User: The target is uS9, a protein of the small ribosomal subunit. Where does this 63-residue minibinder sit on it?

Target: MEKYYATGKRKTAVARVWVWQGEGNININKQTLDEYFGGLEEAKLKILYPLNLVGLNSKIDVYATVKGGGIMAQAEALRHGISKALVEYDPNLRATLKPLGLLSRDARAKERKKYGRKKARKSFQWSKR

Starting binder: PSREELEAMAARLDRREIELLRMIRRVEAELPGGSPEGERLKRALKAVDAAAEDAHNRIFNLL

Folding the sequences together gives this model.
Amino acid sequence: MEKYYATGKRKTAVARVWVWQGEGNININKQTLDEYFGGLEEAKLKILYPLNLVGLNSKIDVYATVKGGGIMAQAEALRHGISKALVEYDPNLRATLKPLGLLSRDARAKERKKYGRKKARKSFQWSKR
Amino acid sequence: PSREELEAMAARLDRREIELLRMIRRVEAELPGGSPEGERLKRALKAVDAAAEDAHNRIFNLL
Repeated sequence: MEKYYATGKRKTAVARVWVWQGEGNININKQTLDEYFGGLEEAKLKILYPLNLVGLNSKIDVYATVKGGGIMAQAEALRHGISKALVEYDPNLRATLKPLGLLSRDARAKERKKYGRKKARKSFQWSKR
Repeated sequence: PSREELEAMAARLDRREIELLRMIRRVEAELPGGSPEGERLKRALKAVDAAAEDAHNRIFNLL
């Protein structure tokens, strides 16, 4: 069975994600999604979102480990890693996942501060191009 | 290497990865325009990420 790997990161949280064709099983740190996140429904929804968005929530198994950061940062790292692993699984999914910012570590394309570049997003608008 | 040795290696690499992320965040907060220290830490992180990927894939393939 071919597995597709990616790493997701948010703040200091790191998720390592493997996906493959399966039945929709999700394993995080050797636990189910519900066991690991408990009643944190927002966290679980964030993790499931990329799978539900592309219609693979019952067709892809996910195996992941996550460490570092806080619990919500871990959920975001997992979402990022799952999204990237899905693109490895099927490159055509990039067109769906990228516009929603799911392939970047931050919610949207993030610009690093550089000499003289302070908040580029407000200074350099996409509409200006 | 045994399964236990491989898991110990992967755990060390995971801890180092998180430590490097913390160091990078501190350096970037102090020098937001970039620095040689920050770039060196990012290169180290890239190397640790690659080693961690290899170790974790080998562990996964034992499952």

Model: Its two helices lie against the target's strands and nearby loops. The site combines basic residues, including K9, R16 and K67, with the aromatics Y5, W18, W20 and Y63. Every structure here is predicted, and every outcome comes from comparing computed interfaces, with nothing measured.

User: The first round tries R25L. The binder's R25, on helix 1, rests against target K11. What happens?

Model: Computed binding stays about level, so the starting design remains the running best. The binder shifts, but L25 still meets K11, which suggests that this contact doesn't need arginine's charge.

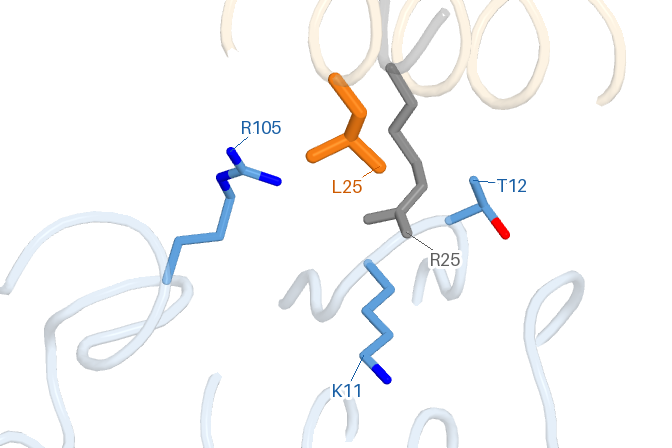
R25L is shown near target K11, T12 and R105, with the old side chain gray, the new one orange and target residues blue. Each close-up shows one of several predicted models, with close polar atoms joined by dashes; the text follows the consensus of the predictions, so the two can differ.

User: What about E17Q with E53Y? Binder E17 touches target V14 and forms a salt bridge with R16, while E53, on helix 2, lies against target Y5.

Model: The pair is predicted to bind more weakly and is dropped. The model can't place this binder reliably. Neutral glutamine cannot keep the salt bridge and tyrosine adds bulk, so either replacement could be responsible.

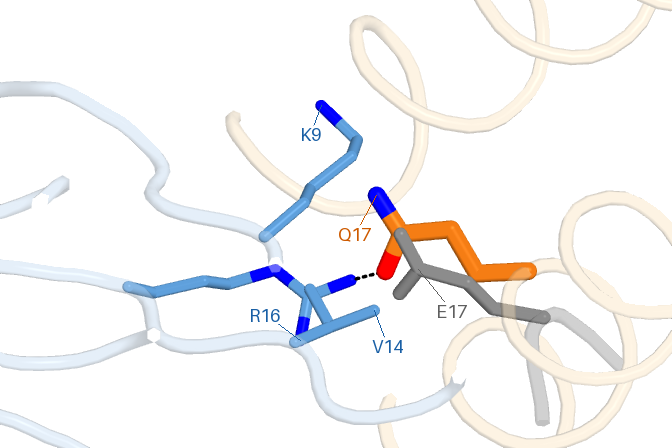
E17Q is shown with target K9, V14 and R16.

User: And D14E, I18E and N57D? Binder D14 pairs with target R16 and K67, I18 sits against target K67 and G68, and N57 hydrogen-bonds to target W18.

Model: The modelled interaction gets weaker, and no dependable arrangement emerges. Extra negative charge might seem to suit a basic site, but it costs a hydrophobic side chain at 18 and a neutral amide at 57, while the acid at 14 grows longer. Any of these may matter.

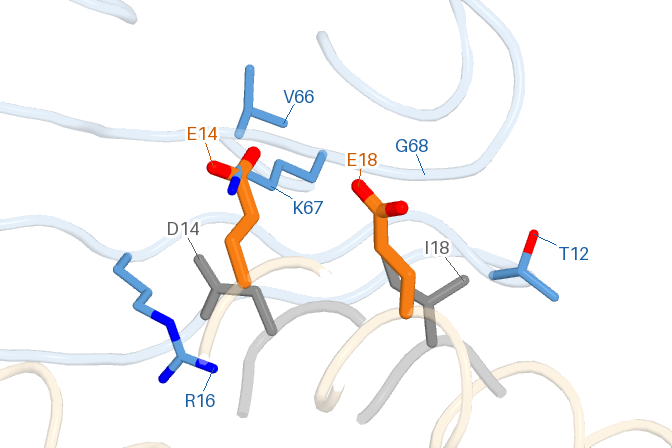
D14E and I18E are laid onto the earlier pose, near target T12, R16, K67 and G68.

User: How does E17R fare alone, replacing the glutamate that meets target V14 and R16?

Model: It is less likely to bind, by the model, and its placement is uncertain. A positive side chain now stands in for R16's acidic partner, so attraction probably turns into repulsion.

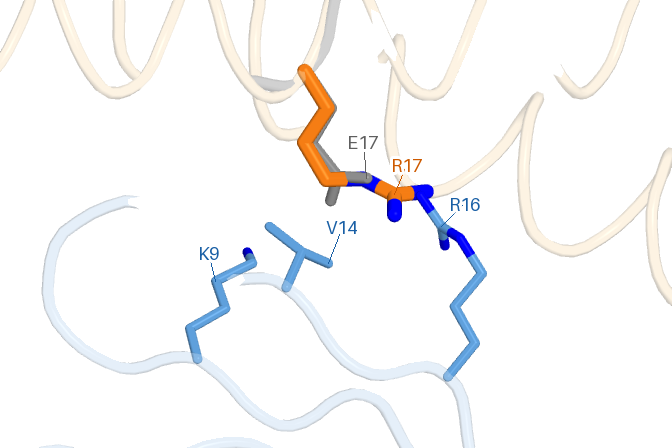
E17R is overlaid on the earlier pose beside target K9, V14 and R16.

User: Next come I18E and N57I. The binder's isoleucine contacts target K67 and G68, and its asparagine bonds to target W18.

Model: Computed binding goes down, with no trustworthy contacts to inspect. Glutamate may pack poorly against the hydrocarbon part of K67, and an isoleucine side chain cannot hydrogen-bond to W18. This round doesn't separate the two effects.

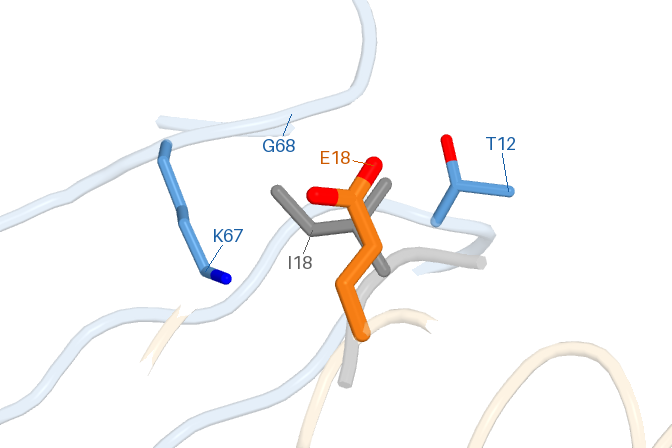
I18E appears with target T12, K67 and G68.

User: What does F60L do? Binder F60, near the end of helix 2, nestles among target K3, W18, W20 and Y63.

Model: This replacement is predicted to destabilize the complex, leaving the binder's position unclear. Leucine is still hydrophobic, so the likely loss is the broad, flat ring that fits this largely aromatic patch.

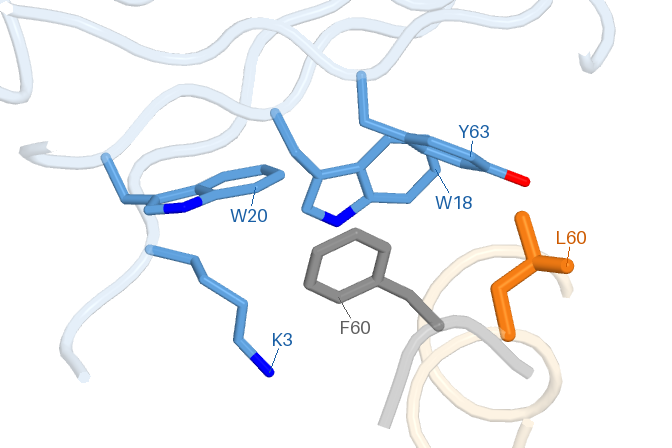
F60L is laid onto the earlier pose among target K3, W18, W20 and Y63.

User: And A55V? This helix 2 alanine has no consistent contact with the target.

Model: The modelled interaction gets stronger, and the A55V design becomes the running best. Valine makes no lasting target contact either, so the contacts don't explain the gain. It might improve packing within the binder.

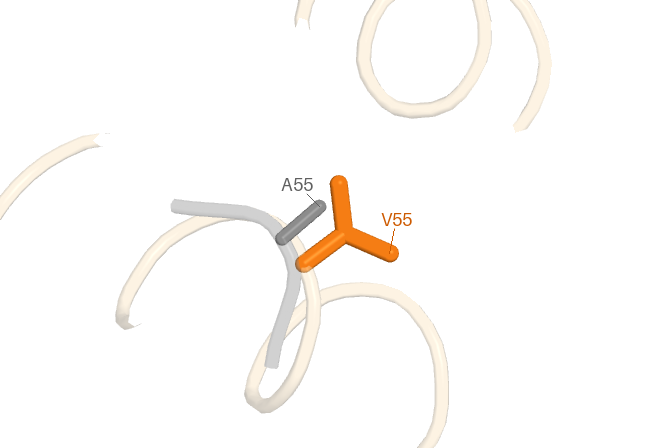
A55V is shown with no target residue close enough to draw.

User: On that background, what about E39R, L45M and N57L? Binder E39 has no regular partner on the target, L45 grazes target K9, and N57 bonds to target W18.

Model: Computed binding drops sharply, and the variant has no well-defined pose. Losing the hydrogen bond to W18 is a plausible cause, though the other two replacements may contribute.

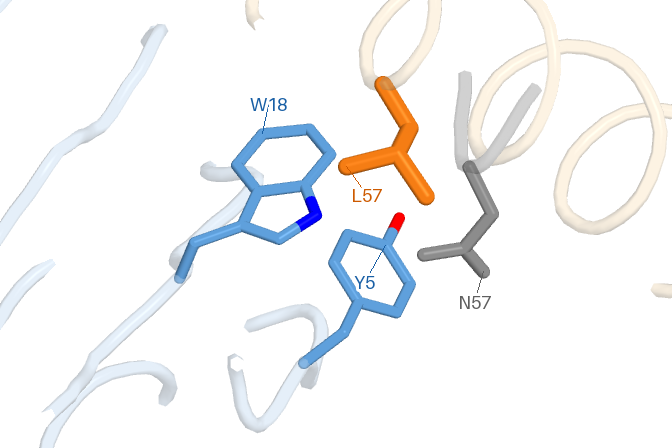
N57L is shown beside target Y5 and W18.

User: Now E17K, R25H and F60V. Binder E17 pairs with target R16, R25 leans on target K11, and F60 covers the aromatic patch.

Model: This variant is far less likely to bind, by the model, which finds no convincing placement. It combines a charge reversal at 17 with loss of the ring at 60, and both resemble changes that are unfavorable alone.

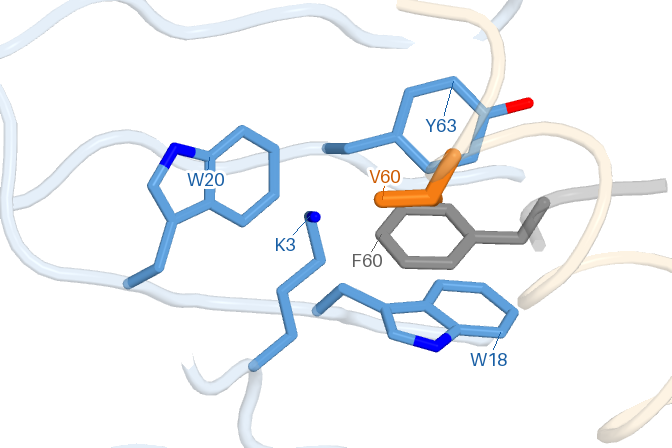
F60V appears among target K3, W18, W20 and Y63.

User: What about E53W alone, where the binder's glutamate touches target Y5?

Model: It is predicted to bind much more weakly. Yet W53 lies against target Y5, A6, T7, R16 and W18, and hydrogen-bonds to T7. Binder E17 also gains a salt bridge to target K9, while binder N61 loses its hydrogen bond to target K3. These contacts don't account for so large a fall. Perhaps the bulky ring fits awkwardly despite touching more of the target.

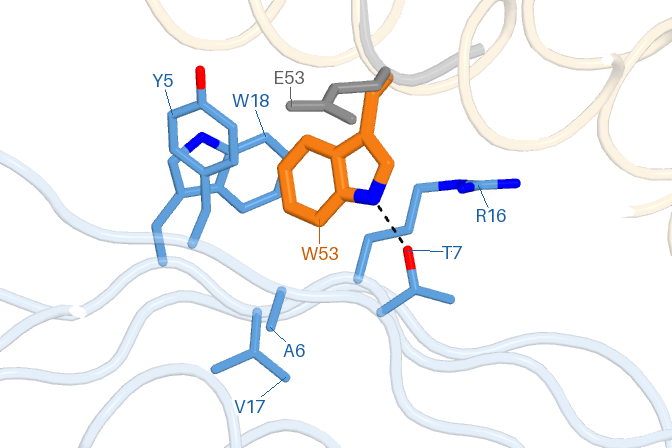
E53W is shown with target Y5, A6, T7, R16, V17 and W18.

User: And L21I, L31N and N57S? In the running best, L21 rests on target K9 and T12, the loop residue L31 has no stable target contact, and N57 bonds to target W18.

Model: The modelled interaction gets much weaker, and the new contacts can't be read reliably. Isoleucine branches closer to the backbone than leucine and serine is shorter than asparagine, so even these mild replacements could spoil the fit.

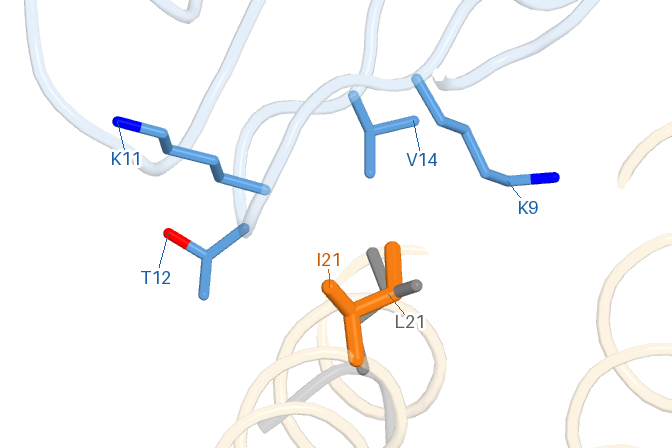
L21I is shown near target K9, K11, T12 and V14.

User: How about L21T, D49E and N57A? Binder L21 contacts target K9 and T12, D49 forms a salt bridge with that same K9, and N57 meets target W18.

Model: Together they are predicted to destabilize the complex greatly, with the pose left unresolved. Two of K9's partners change at once, and alanine has no side-chain hydrogen bond to offer W18, so the damage may be shared.

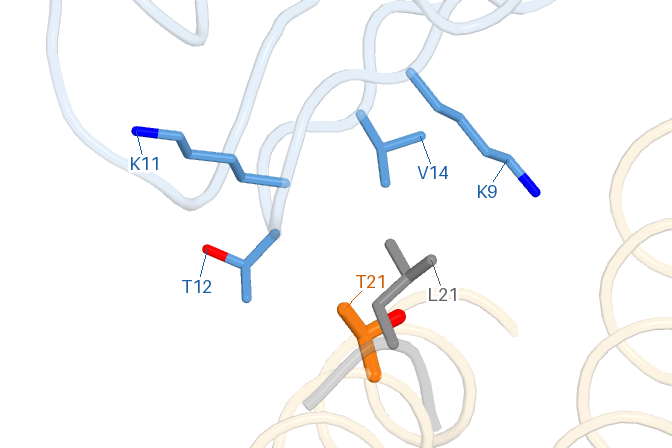
L21T appears beside target K9, K11, T12 and V14.

User: Next are E17A, K42W and E53K. Binder E17 meets target V14 and R16, K42 on helix 2 has no persistent target contact, and E53 touches target Y5.

Model: Computed binding goes up, and all three enter the running best. The binder shifts, with W42 lying against target R105, K53 still on Y5, and A17 only brushing R16. Binder E28 and D49 gain salt bridges to target R105 and R16 respectively, and binder L45 settles against target K9, though binder H56 loses its hydrogen bond to R16.

A tryptophan ring suits arginine's flat, charged group, and D49 may make up for the missing acid at 17. No single replacement can be given the credit.

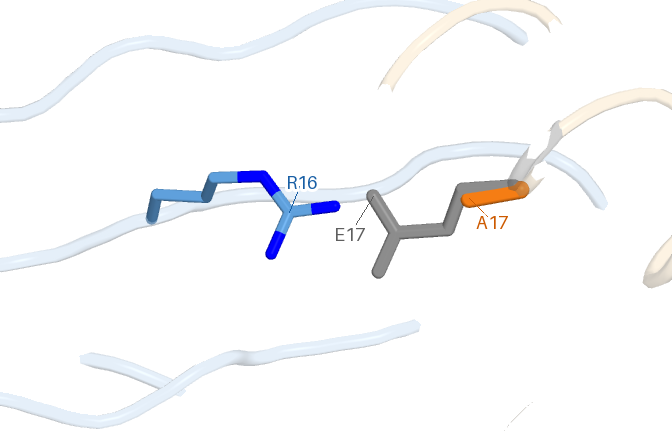
E17A is shown near target R16, with the old binder laid onto the new pose.

User: What follows from A17E and K53D? The binder's alanine just reaches target R16, and its lysine rests on target Y5.

Model: This design is predicted to bind more tightly and becomes the running best. The pose moves again. E17 regains target V14 and its salt bridge to R16, while D53 touches Y5, hydrogen-bonds to it and also pairs with R16. Binder N57 adds contact with Y5, and binder E28 loses its bridge to target R105. Placing two acids beside R16 probably helps, though their separate shares are unknown.

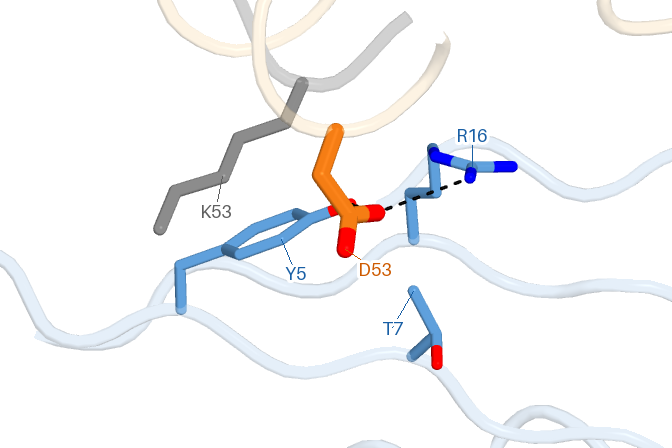
K53D is shown with target Y5, T7 and R16.

User: And R25L with L63Q? Binder R25 now touches target K11 and T12, and the terminal L63 lies against target Y63.

Model: The modelled interaction is about as strong as before, so neither is kept. L25 only skims T12, Q63 hardly reaches Y63, and binder D14 loses its salt bridge to target R16. Those contacts seem to add little in this setting.

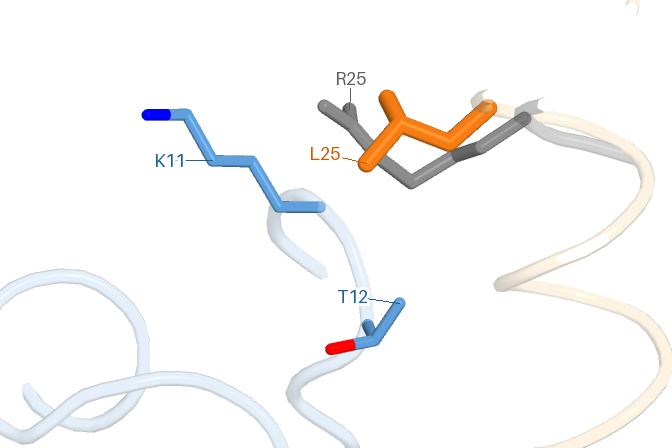
R25L appears next to target K11 and T12.

User: What if R25L comes alone, replacing the arginine against target K11 and T12?

Model: Computed binding is essentially unchanged, and the running best keeps R25. The binder shifts and L25 rests on K11, as in the first round. Either side chain apparently supplies enough packing here.

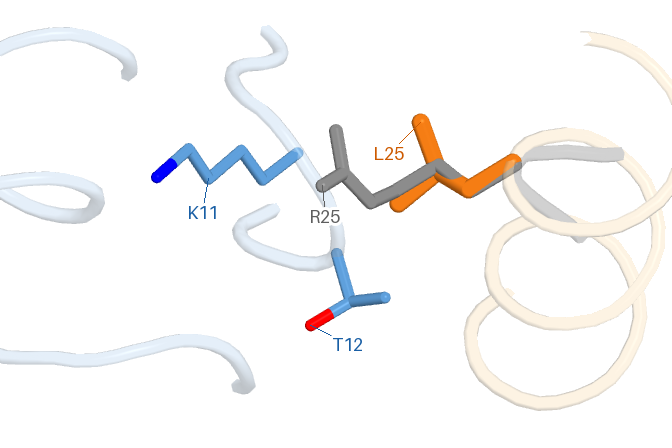
R25L is shown by target K11 and T12, with the old binder overlaid on the new pose.

User: What about D14R, E17R and P32I? Both binder acids pair with target R16, D14 also pairs with target K67, and the loop residue P32 has no regular target contact.

Model: By the model, this variant is much less likely to bind, and it takes no reliable position. Two arginines facing a basic surface probably repel it. Replacing proline could also alter the binder's loop.

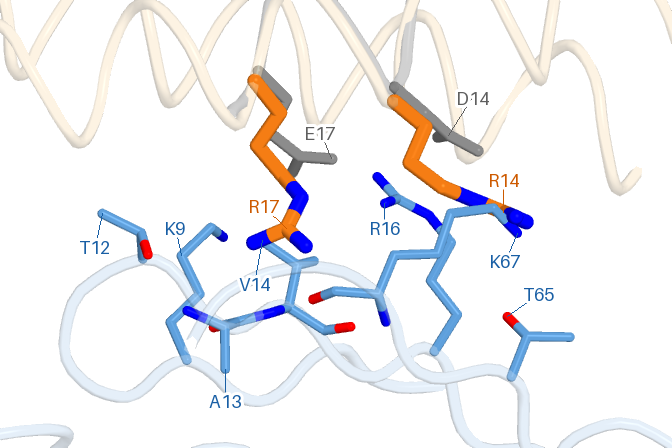
E17R and D14R are laid onto the earlier pose, near target K9, V14, R16 and K67.

User: And L21S with S35R? Binder L21 sits on target K9 and T12, while S35, in the loop, makes no sustained target contact.

Model: Computed binding falls steeply, and the binder's placement is in doubt. Small, polar serine probably can't reproduce leucine's packing. That fits the isoleucine and threonine rounds, although position 21 never changes alone.

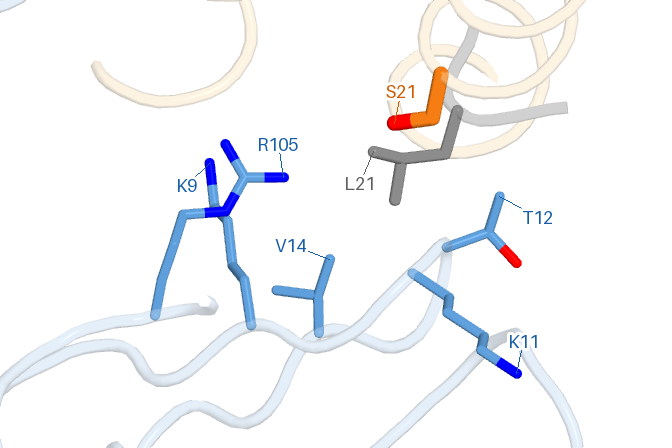
L21S is shown with target K9, K11, T12, V14 and R105.

User: Which design comes out best overall?

Model: The one from the A17E and K53D round, which is predicted to bind far more tightly than the start and has a confidently modelled interface. With position 17 back to glutamate, its net replacements are K42W, E53D and A55V.

Final binder: PSREELEAMAARLDRREIELLRMIRRVEAELPGGSPEGERLWRALKAVDAAADDVHNRIFNLL

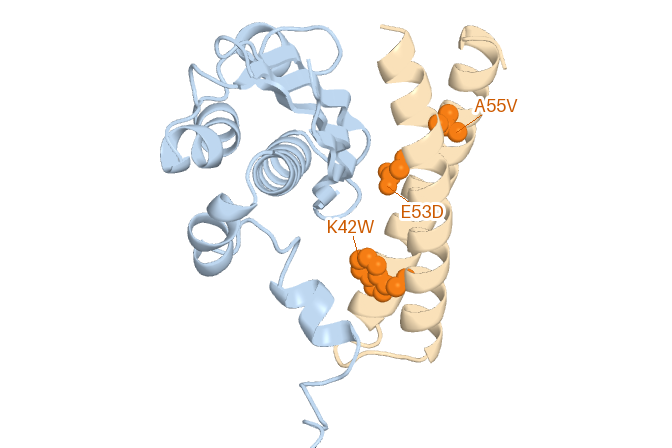
The whole final complex shows the target in pale blue and the binder in pale orange, with side chains that differ from the start as orange spheres.

User: So what does this target want from a binder?

Model: The predictions favor acids facing its basic residues: binder D14, E17 and D53 around target R16, with D14 also reaching K67, and binder D49 beside target K9. Alanine at 17 is tolerated in one shifted arrangement, but the best design has glutamate.

They also favor an aromatic ring at binder position 60 against target W18, W20 and Y63, which a single replacement supports directly. The case for the binder's hydrophobic I18 and L21, its hydrogen-bonding N57, and its W42 against target R105 rests on combined replacements, so it is less certain. Valine at 55 helps without a steady target contact, and position 25 accepts arginine or leucine.

On the binder, the predictions argue against a positive charge at 17, tryptophan at 53 and a smaller aliphatic residue at 60. More tentatively, they disfavor arginine at 14, polar residues at 18 or 21, and giving up the asparagine at 57.